Editing a minibinder against an HTH cro/C1-type domain-containing protein

The starting design is a helical minibinder of 70 residues, modelled against an HTH cro/C1-type domain-containing protein. All structures and changes in binding described here come from computer prediction, and none from experiment.

Target sequence: MARAENKTEAGGTAHLVAALAKALREQHGLTQPQLGDKLGYTAAAVSAMETCAQPASDQMLVKLEAEIGGGLGVFEKARKWILLEKYPARFRGFSELEAGAVTLCSYQTLIVDGLFQTEDYARALIGGSYPPVSEQRREELVEARLARRAIFDRDPAPHIELILEESVLRRPFGSWDVMGGQLHSLAADARRDNVFVQVLPLNRGLHGTYAGDRGAMQVVETKDHEHVVYMEIEDQGILVNDPAEVSHLARRYANIRAQALSPDESLSFIEQLAGEER

Starting binder sequence: MNSNLLKVLIALLKFLIKFKVFMASDDDDDDEEKEEKYQYFLKKIQKLKKKGESATFEEIKKLINEIENV

Folding the sequences together gives this model.
Amino acid sequence: MARAENKTEAGGTAHLVAALAKALREQHGLTQPQLGDKLGYTAAAVSAMETCAQPASDQMLVKLEAEIGGGLGVFEKARKWILLEKYPARFRGFSELEAGAVTLCSYQTLIVDGLFQTEDYARALIGGSYPPVSEQRREELVEARLARRAIFDRDPAPHIELILEESVLRRPFGSWDVMGGQLHSLAADARRDNVFVQVLPLNRGLHGTYAGDRGAMQVVETKDHEHVVYMEIEDQGILVNDPAEVSHLARRYANIRAQALSPDESLSFIEQLAGEER
Amino acid sequence: MNSNLLKVLIALLKFLIKFKVFMASDDDDDDEEKEEKYQYFLKKIQKLKKKGESATFEEIKKLINEIENV
Repeated sequence: MARAENKTEAGGTAHLVAALAKALREQHGLTQPQLGDKLGYTAAAVSAMETCAQPASDQMLVKLEAEIGGGLGVFEKARKWILLEKYPARFRGFSELEAGAVTLCSYQTLIVDGLFQTEDYARALIGGSYPPVSEQRREELVEARLARRAIFDRDPAPHIELILEESVLRRPFGSWDVMGGQLHSLAADARRDNVFVQVLPLNRGLHGTYAGDRGAMQVVETKDHEHVVYMEIEDQGILVNDPAEVSHLARRYANIRAQALSPDESLSFIEQLAGEER
Repeated sequence: MNSNLLKVLIALLKFLIKFKVFMASDDDDDDEEKEEKYQYFLKKIQKLKKKGESATFEEIKKLINEIENV
């Protein structure tokens, strides 16, 4: 998460919805018992919702909209917003979402996905990035990144896909020895039974269609078989969990994958590139 | 509407704008276009804020719908 939708740091959408419900109840001149009677809930349930001890359920939000929404549609929209925060509240960031995934699909355009980075590649990347960090902080970040690899040996094994723009494989960090080690590590990981690595060639734009023009994304199937999309811009993670939006983004991912080399062709490409002299 | 409700509704509108303009976008907008949309809606929120208790549910509903169509 680092900062997926800020749930862990701020009062969050649920607290805002609770305040709205209280303010609208008071605007309508209703007591908590009176609102409860209208909603089909106890006064205690209304109180728990208004204090955020028990955030409003989807069913309660529908009834709130009907009884005190005033035509605003705010409680209906809040269902989507609370679902966005529900995932951050259940996950401590992207690493936790990743670690619990049933399916993890990554499309990357600038650098090798952190899950697939070697120690030396990660150290070079973090050590050279902006803004600079202390040596101690760098080593902490490297260690944390390497710990993510535990997912490869998890039982039951997740389904893992990685699509890399060809340019990612050609951009070195640290030294050519470091980059060569990274390419060899990718090839090794691509041979795992549960890992499928594909390369998106530089020339796909020449044929008039290129699905990757909106940048990197990760499509994740959670342990509850819900689908979410994660995207990172600067130091902020954007988590998309609206079903229609997820479906659209998953379709974009599928089209990116359709334009990539097959896993076998991609492995051959990576191995050839790793064997090139520098 | 009462002052407390307007305050909470303004907080909700600011959250909705950030969500629709920056987080739920699957469109072609670049960062400058997103910032222009954000500032446009902030100006509308400031007008509601100046109206205070004379702000109406219809004005809030209209703004919510406009934000949703971003």

The binder rests its first and third helices on a largely helical, hydrophobic part of the target. From helix 1, Leu5, Val8, Leu9, Leu12, Phe15, Leu16 and Phe19 cover a strip that includes the target's Leu16, Leu20, Leu24, Trp81 and Leu84. From helix 3, Phe57 and Ile60 meet the target's Leu72, while Ile64 and Glu68 lie against its Lys77. The binder's Asn2 hydrogen-bonds to the target's Gln27.

Each mutant carries one binder edit and is compared with the baseline, the best design up to that point.

What does Ile64→Thr do in helix 3?

Prediction: A large loss. Ile64 lies against the target's Lys77, and with threonine the model cannot place the binder reliably. Lysine has a long hydrocarbon stem, which the smaller, more polar threonine probably covers less well.

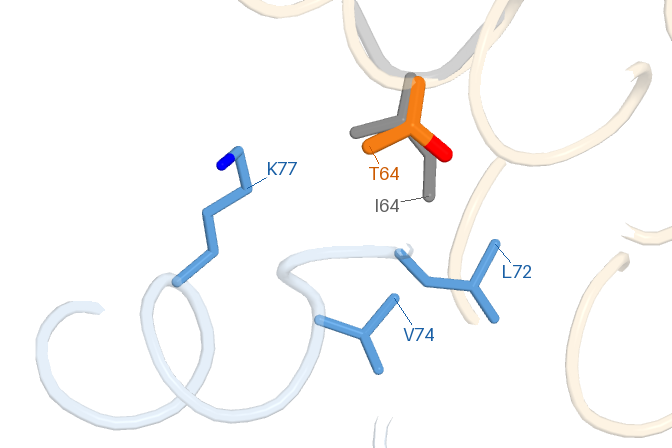
Ile64→Thr laid onto the earlier pose near the target's Leu72, Val74 and Lys77, with the old side chain gray, the new one orange and target residues blue. The close-ups each come from a single predicted structure, whose polar contacts are dashed; some don't hold up in repeat predictions, and the text doesn't count them.

How does Met23→His, in helix 1, fare?

Prediction: This mutant outperforms the starting design in silico and becomes the baseline. Neither methionine nor histidine holds a steady contact with the target, so the contacts leave the gain unexplained.

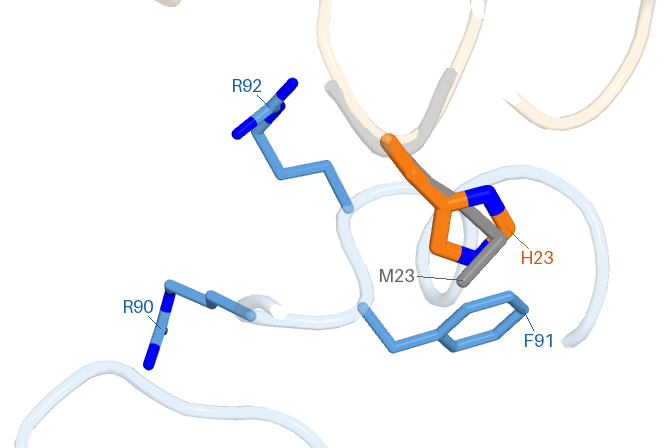
Met23→His, with the target's Arg90, Phe91 and Arg92.

What follows from Lys18→Tyr in the same helix?

Prediction: The mutant is predicted to bind worse, and Lys18 stays. Neither side chain touches the target consistently. Trading a charge for an aromatic ring could affect the binder itself, but the interface offers no explanation.

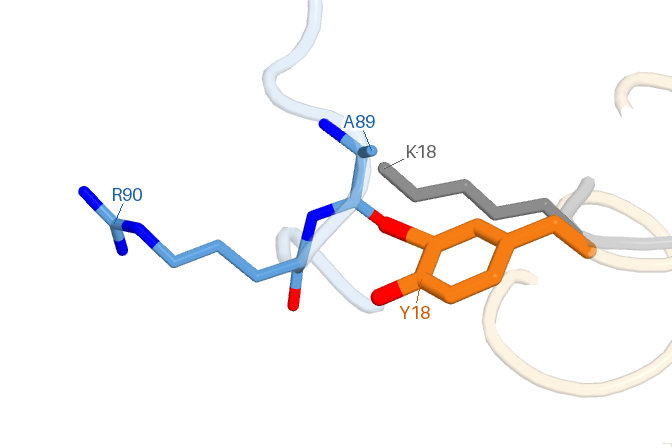
Lys18→Tyr, with the target's Ala89 and Arg90.

What about Leu5→Trp, near the start of helix 1?

Prediction: The edit is predicted to diminish binding sharply. Leu5 nestles against the target's Ala23, Leu24 and Gln27, whereas the tryptophan mutant has no dependable placement. The double ring is probably too bulky for this spot.

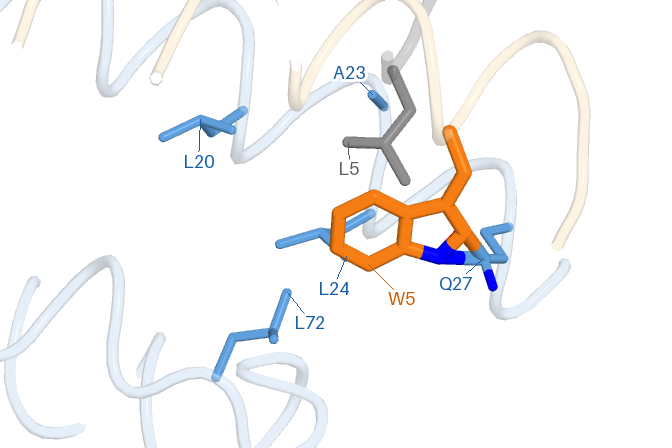
Leu5→Trp among the target's Leu20, Ala23, Leu24, Gln27 and Leu72.

How does the binder respond to Asn2→Leu in its opening loop?

Prediction: It underperforms badly in silico. Asn2 hydrogen-bonds to the target's Gln27, including through backbone, while leucine merely leans on that residue. The binder's Leu5 also loses touch with Gln27, and its Phe57 with the target's Leu24. The polar pairing seems to hold this end of the interface in place.

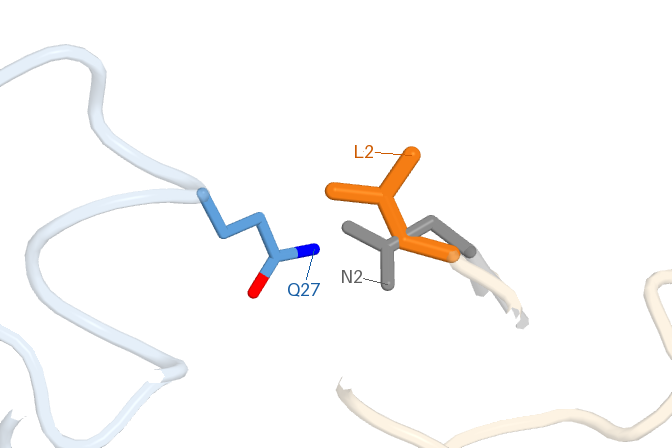
Asn2→Leu beside the target's Gln27.

What happens with Leu9→Arg in helix 1?

Prediction: A steep loss. Leu9 sits against the target's Leu20 and Leu72, and with arginine the binder's position becomes uncertain. A long, charged side chain would find little to pair with between two leucines.

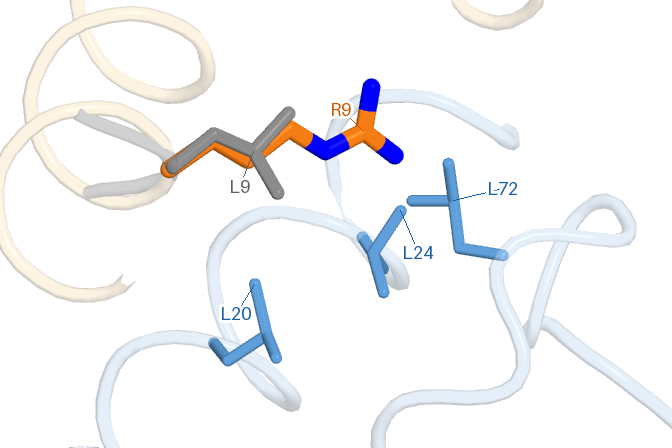
Leu9→Arg laid onto the earlier pose, with the target's Leu20, Leu24 and Leu72.

And with Leu9→Ala?

Prediction: This mutant is also predicted to bind far worse, again without a reliable placement. Alanine is uncharged, so avoiding charge is not enough. Its single methyl group probably leaves a gap beside the target's Leu20 and Leu72.

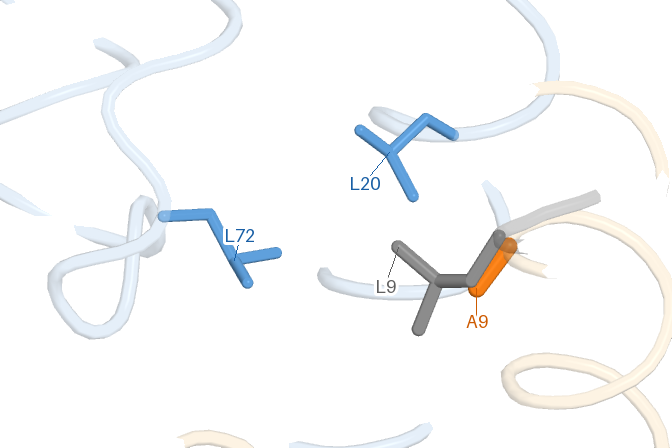
Leu9→Ala, with the target's Leu20 and Leu72.

Where does Leu9→Val fall?

Prediction: It is about level with the baseline, which keeps Leu9. Valine only grazes the target's Leu20 and no longer reaches Leu72. Together, the three substitutions suggest that this position needs a nonpolar side chain larger than alanine, though not every contact that leucine makes.

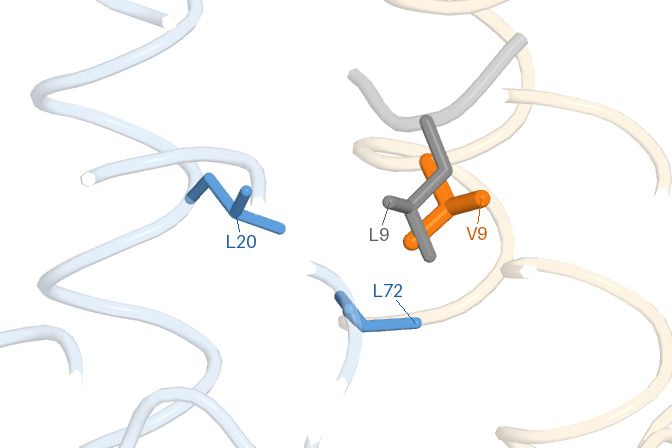
Leu9→Val, with the target's Leu20 and Leu72.

What comes of His23→Tyr in helix 1?

Prediction: Modelled binding is essentially unchanged, so His23 remains. Histidine has no steady partner, and tyrosine just brushes the target's loop at Pro88, Ala89 and Arg90. Such glancing contact apparently adds little.

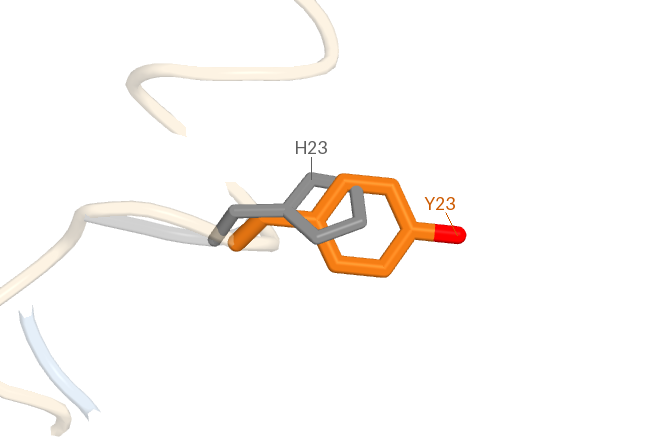
His23→Tyr, with no target residue near enough to be drawn.

What is the effect of Val8→Glu in helix 1?

Prediction: The mutant underperforms in silico. Valine touches the target's Ala19, Leu20 and Ala23, and glutamate keeps only the first two. None of these side chains can pair with a carboxylate, so the charge is probably shielded from water without compensation.

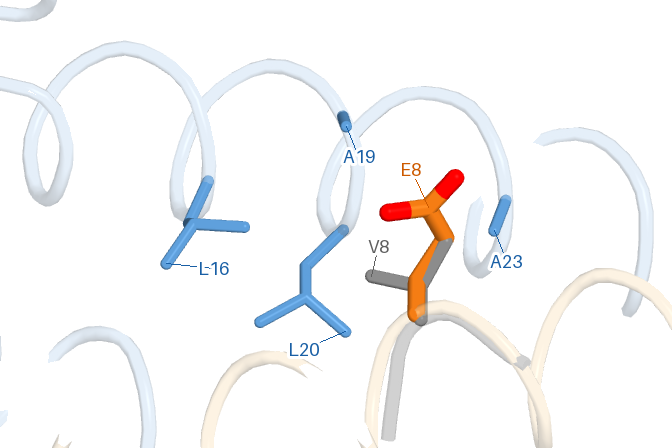
Val8→Glu against the target's Leu16, Ala19, Leu20 and Ala23.

How does Phe15→Asp, midway along helix 1, compare?

Prediction: The edit is predicted to diminish binding. Phenylalanine rests on the target's Leu16, while aspartate touches Trp81 instead. A contact that the baseline makes between the binder's Lys61 and the target's Gly71 also disappears. A short, negative side chain is likely a poor substitute for a ring over a leucine.

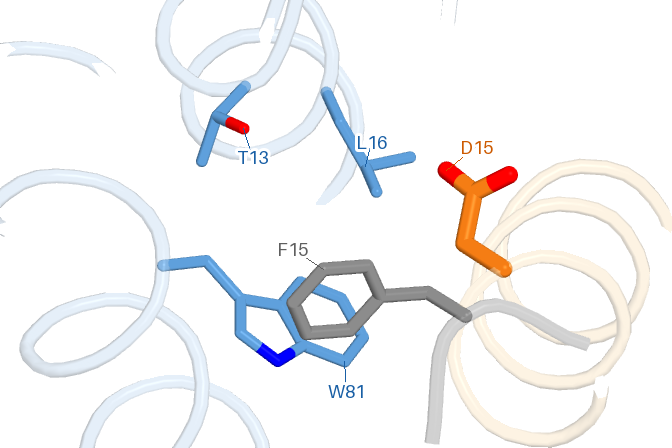
Phe15→Asp, with the target's Thr13, Leu16 and Trp81.

What does Phe57→Val do in helix 3?

Prediction: A loss relative to the baseline. The phenyl ring spans the target's Leu24, Gly70 and Leu72, but valine reaches only Leu72. The target's Gln27 also loses a hydrogen bond from the binder's Asn2 and its contact with Leu5, suggesting that the ring helps steady that corner.

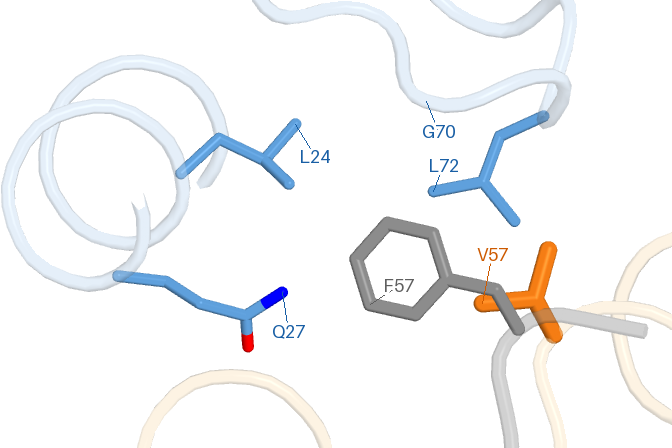
Phe57→Val, with the target's Leu24, Gln27, Gly70 and Leu72.

What about the same swap in helix 1, Phe19→Val?

Prediction: It makes no appreciable difference in silico, and the edit is not kept. Both side chains lie against the target's Leu84, so this contact does not appear to need an aromatic ring.

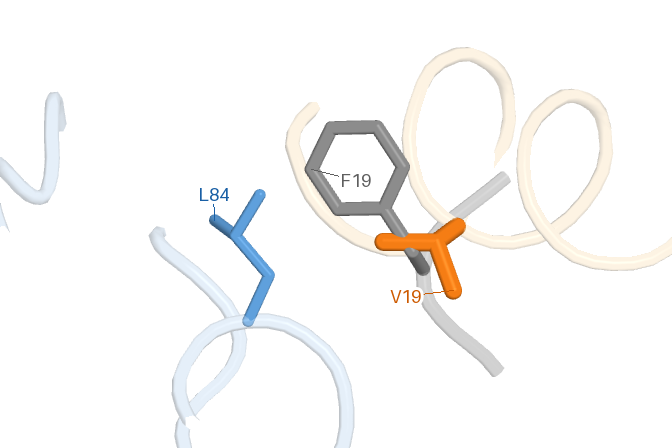
Phe19→Val beside the target's Leu84.

How does Asn4→Leu, early in helix 1, turn out?

Prediction: The mutant is predicted to bind worse. Asparagine skims the target's Ala23 and Glu26, and leucine skims only Glu26. The binder shifts, and its Asn2 loses the backbone hydrogen bond to the target's Gln27. That disturbance may matter more than the faint contacts of position 4 itself.

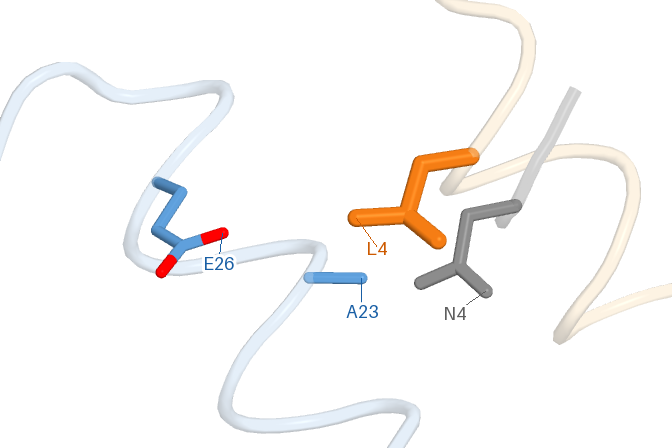
Asn4→Leu near the target's Ala23 and Glu26.

What happens with Lys61→Leu in helix 3?

Prediction: The mutant falls far below the baseline in silico. Lysine lies against the target's loop at Gly71, and with leucine no trustworthy arrangement emerges. A flexible, water-friendly side chain may suit this loop better, although one contact hardly explains so large a drop.

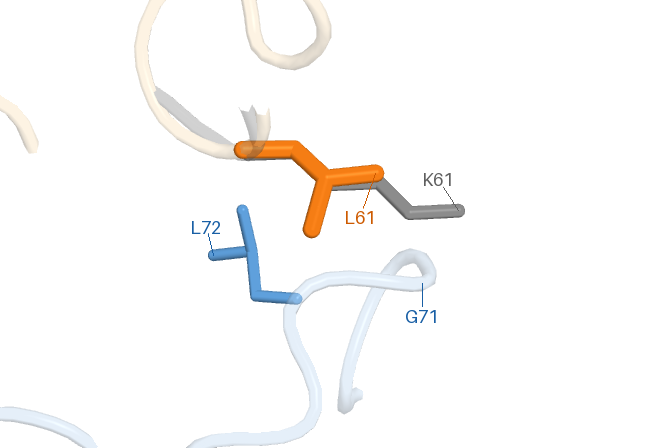
Lys61→Leu laid onto the earlier pose, with the target's Gly71 and Leu72.

What follows from Phe19→Leu in helix 1?

Prediction: The edit is predicted to boost binding and joins His23 in the baseline. Phenylalanine touches only the target's Leu84, whereas leucine meets Trp81, Leu84 and Glu85. The binder's His23 now rests against Glu85 and hydrogen-bonds to its backbone, though Lys61 leaves the target's Gly71. Leucine, longer than valine and less bulky than phenylalanine, may let this end of the helix settle more snugly.

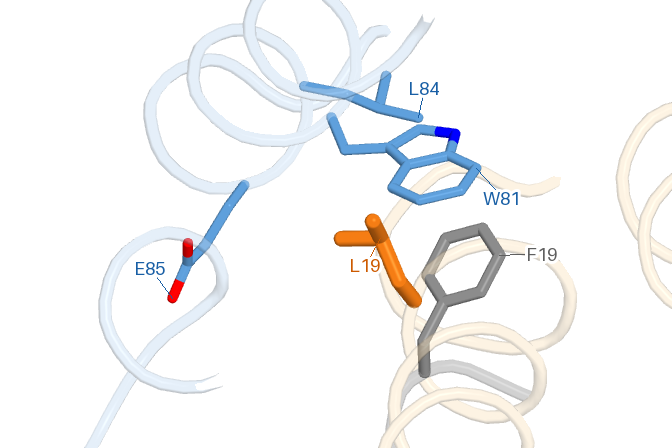
Phe19→Leu, with the target's Trp81, Leu84 and Glu85.

What is the result of Phe15→His in the same helix?

Prediction: A gain, and the edit is carried forward. In this baseline, phenylalanine touches the target's Thr13, Leu16 and Glu85. Histidine lies against Gly12, Thr13 and Leu16, and hydrogen-bonds to Glu85 and to both the side chain and backbone of Thr13. The binder's Leu12 loses contact with the target's Trp81. Unlike aspartate, tried on an earlier baseline, histidine keeps a ring over Leu16 while satisfying polar neighbours, which plausibly explains the improvement.

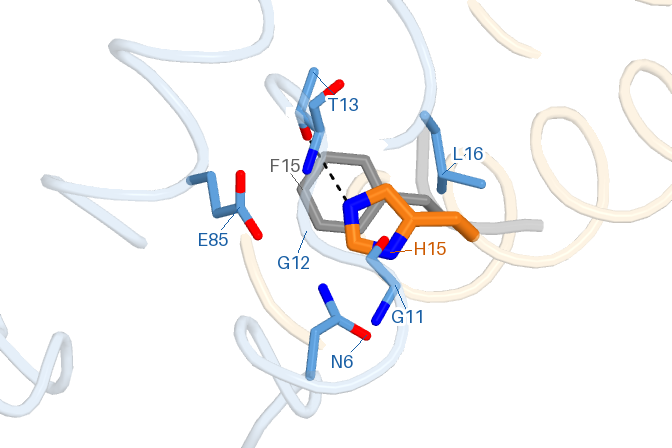
Phe15→His, with the target's Asn6, Gly11, Gly12, Thr13, Leu16 and Glu85.

The best design combines Met23→His, Phe19→Leu and Phe15→His. It is predicted to bind far better than the starting design, and its interface is modelled with confidence.

Final binder sequence: MNSNLLKVLIALLKHLIKLKVFHASDDDDDDEEKEEKYQYFLKKIQKLKKKGESATFEEIKKLINEIENV

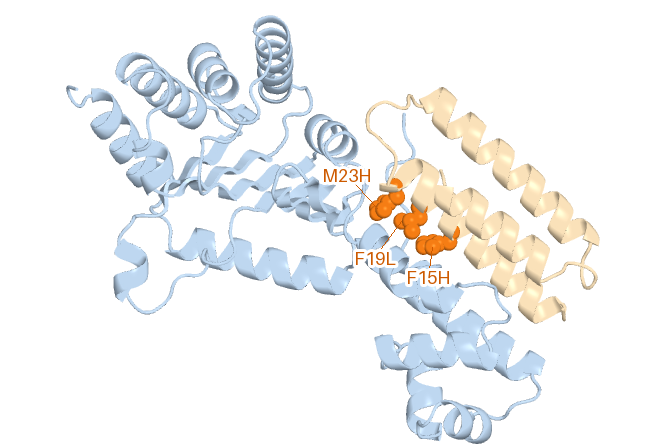
The final complex, with the target pale blue, the binder pale orange and the side chains that differ from the start as orange spheres.

For this target, the predictions favor a well-fitted nonpolar core with hydrogen bonds at either end. Against the target's patch of Ala19, Leu20, Ala23, Leu24 and Leu72, they favor leucine at binder position 5, valine at 8, leucine or valine at 9, and phenylalanine at 57. Isoleucine at 64 and lysine at 61 are also worth keeping. The binder's Leu12, Leu16, Ile60 and Glu68 contribute contacts too, the last forming a salt bridge with the target's Lys80 in the final model, but these positions are untested.

At one end, the predictions favor the binder's Asn2 paired with the target's Gln27, with Asn4 retained nearby. At the other, they favor leucine at 19 against the target's Trp81 and Leu84, histidine at 15 bonding to Thr13 and Glu85, and histidine at 23, which in the final model reaches the backbone of Glu85 and Ala89.

They weigh against charge at binder positions 8 and 9, aspartate at 15, tryptophan's bulk at 5, and shrinking 9 to alanine, 57 to valine or 64 to threonine. They also discourage extra hydrophobicity at the margins, whether leucine at 2, 4 or 61 or tyrosine at 18.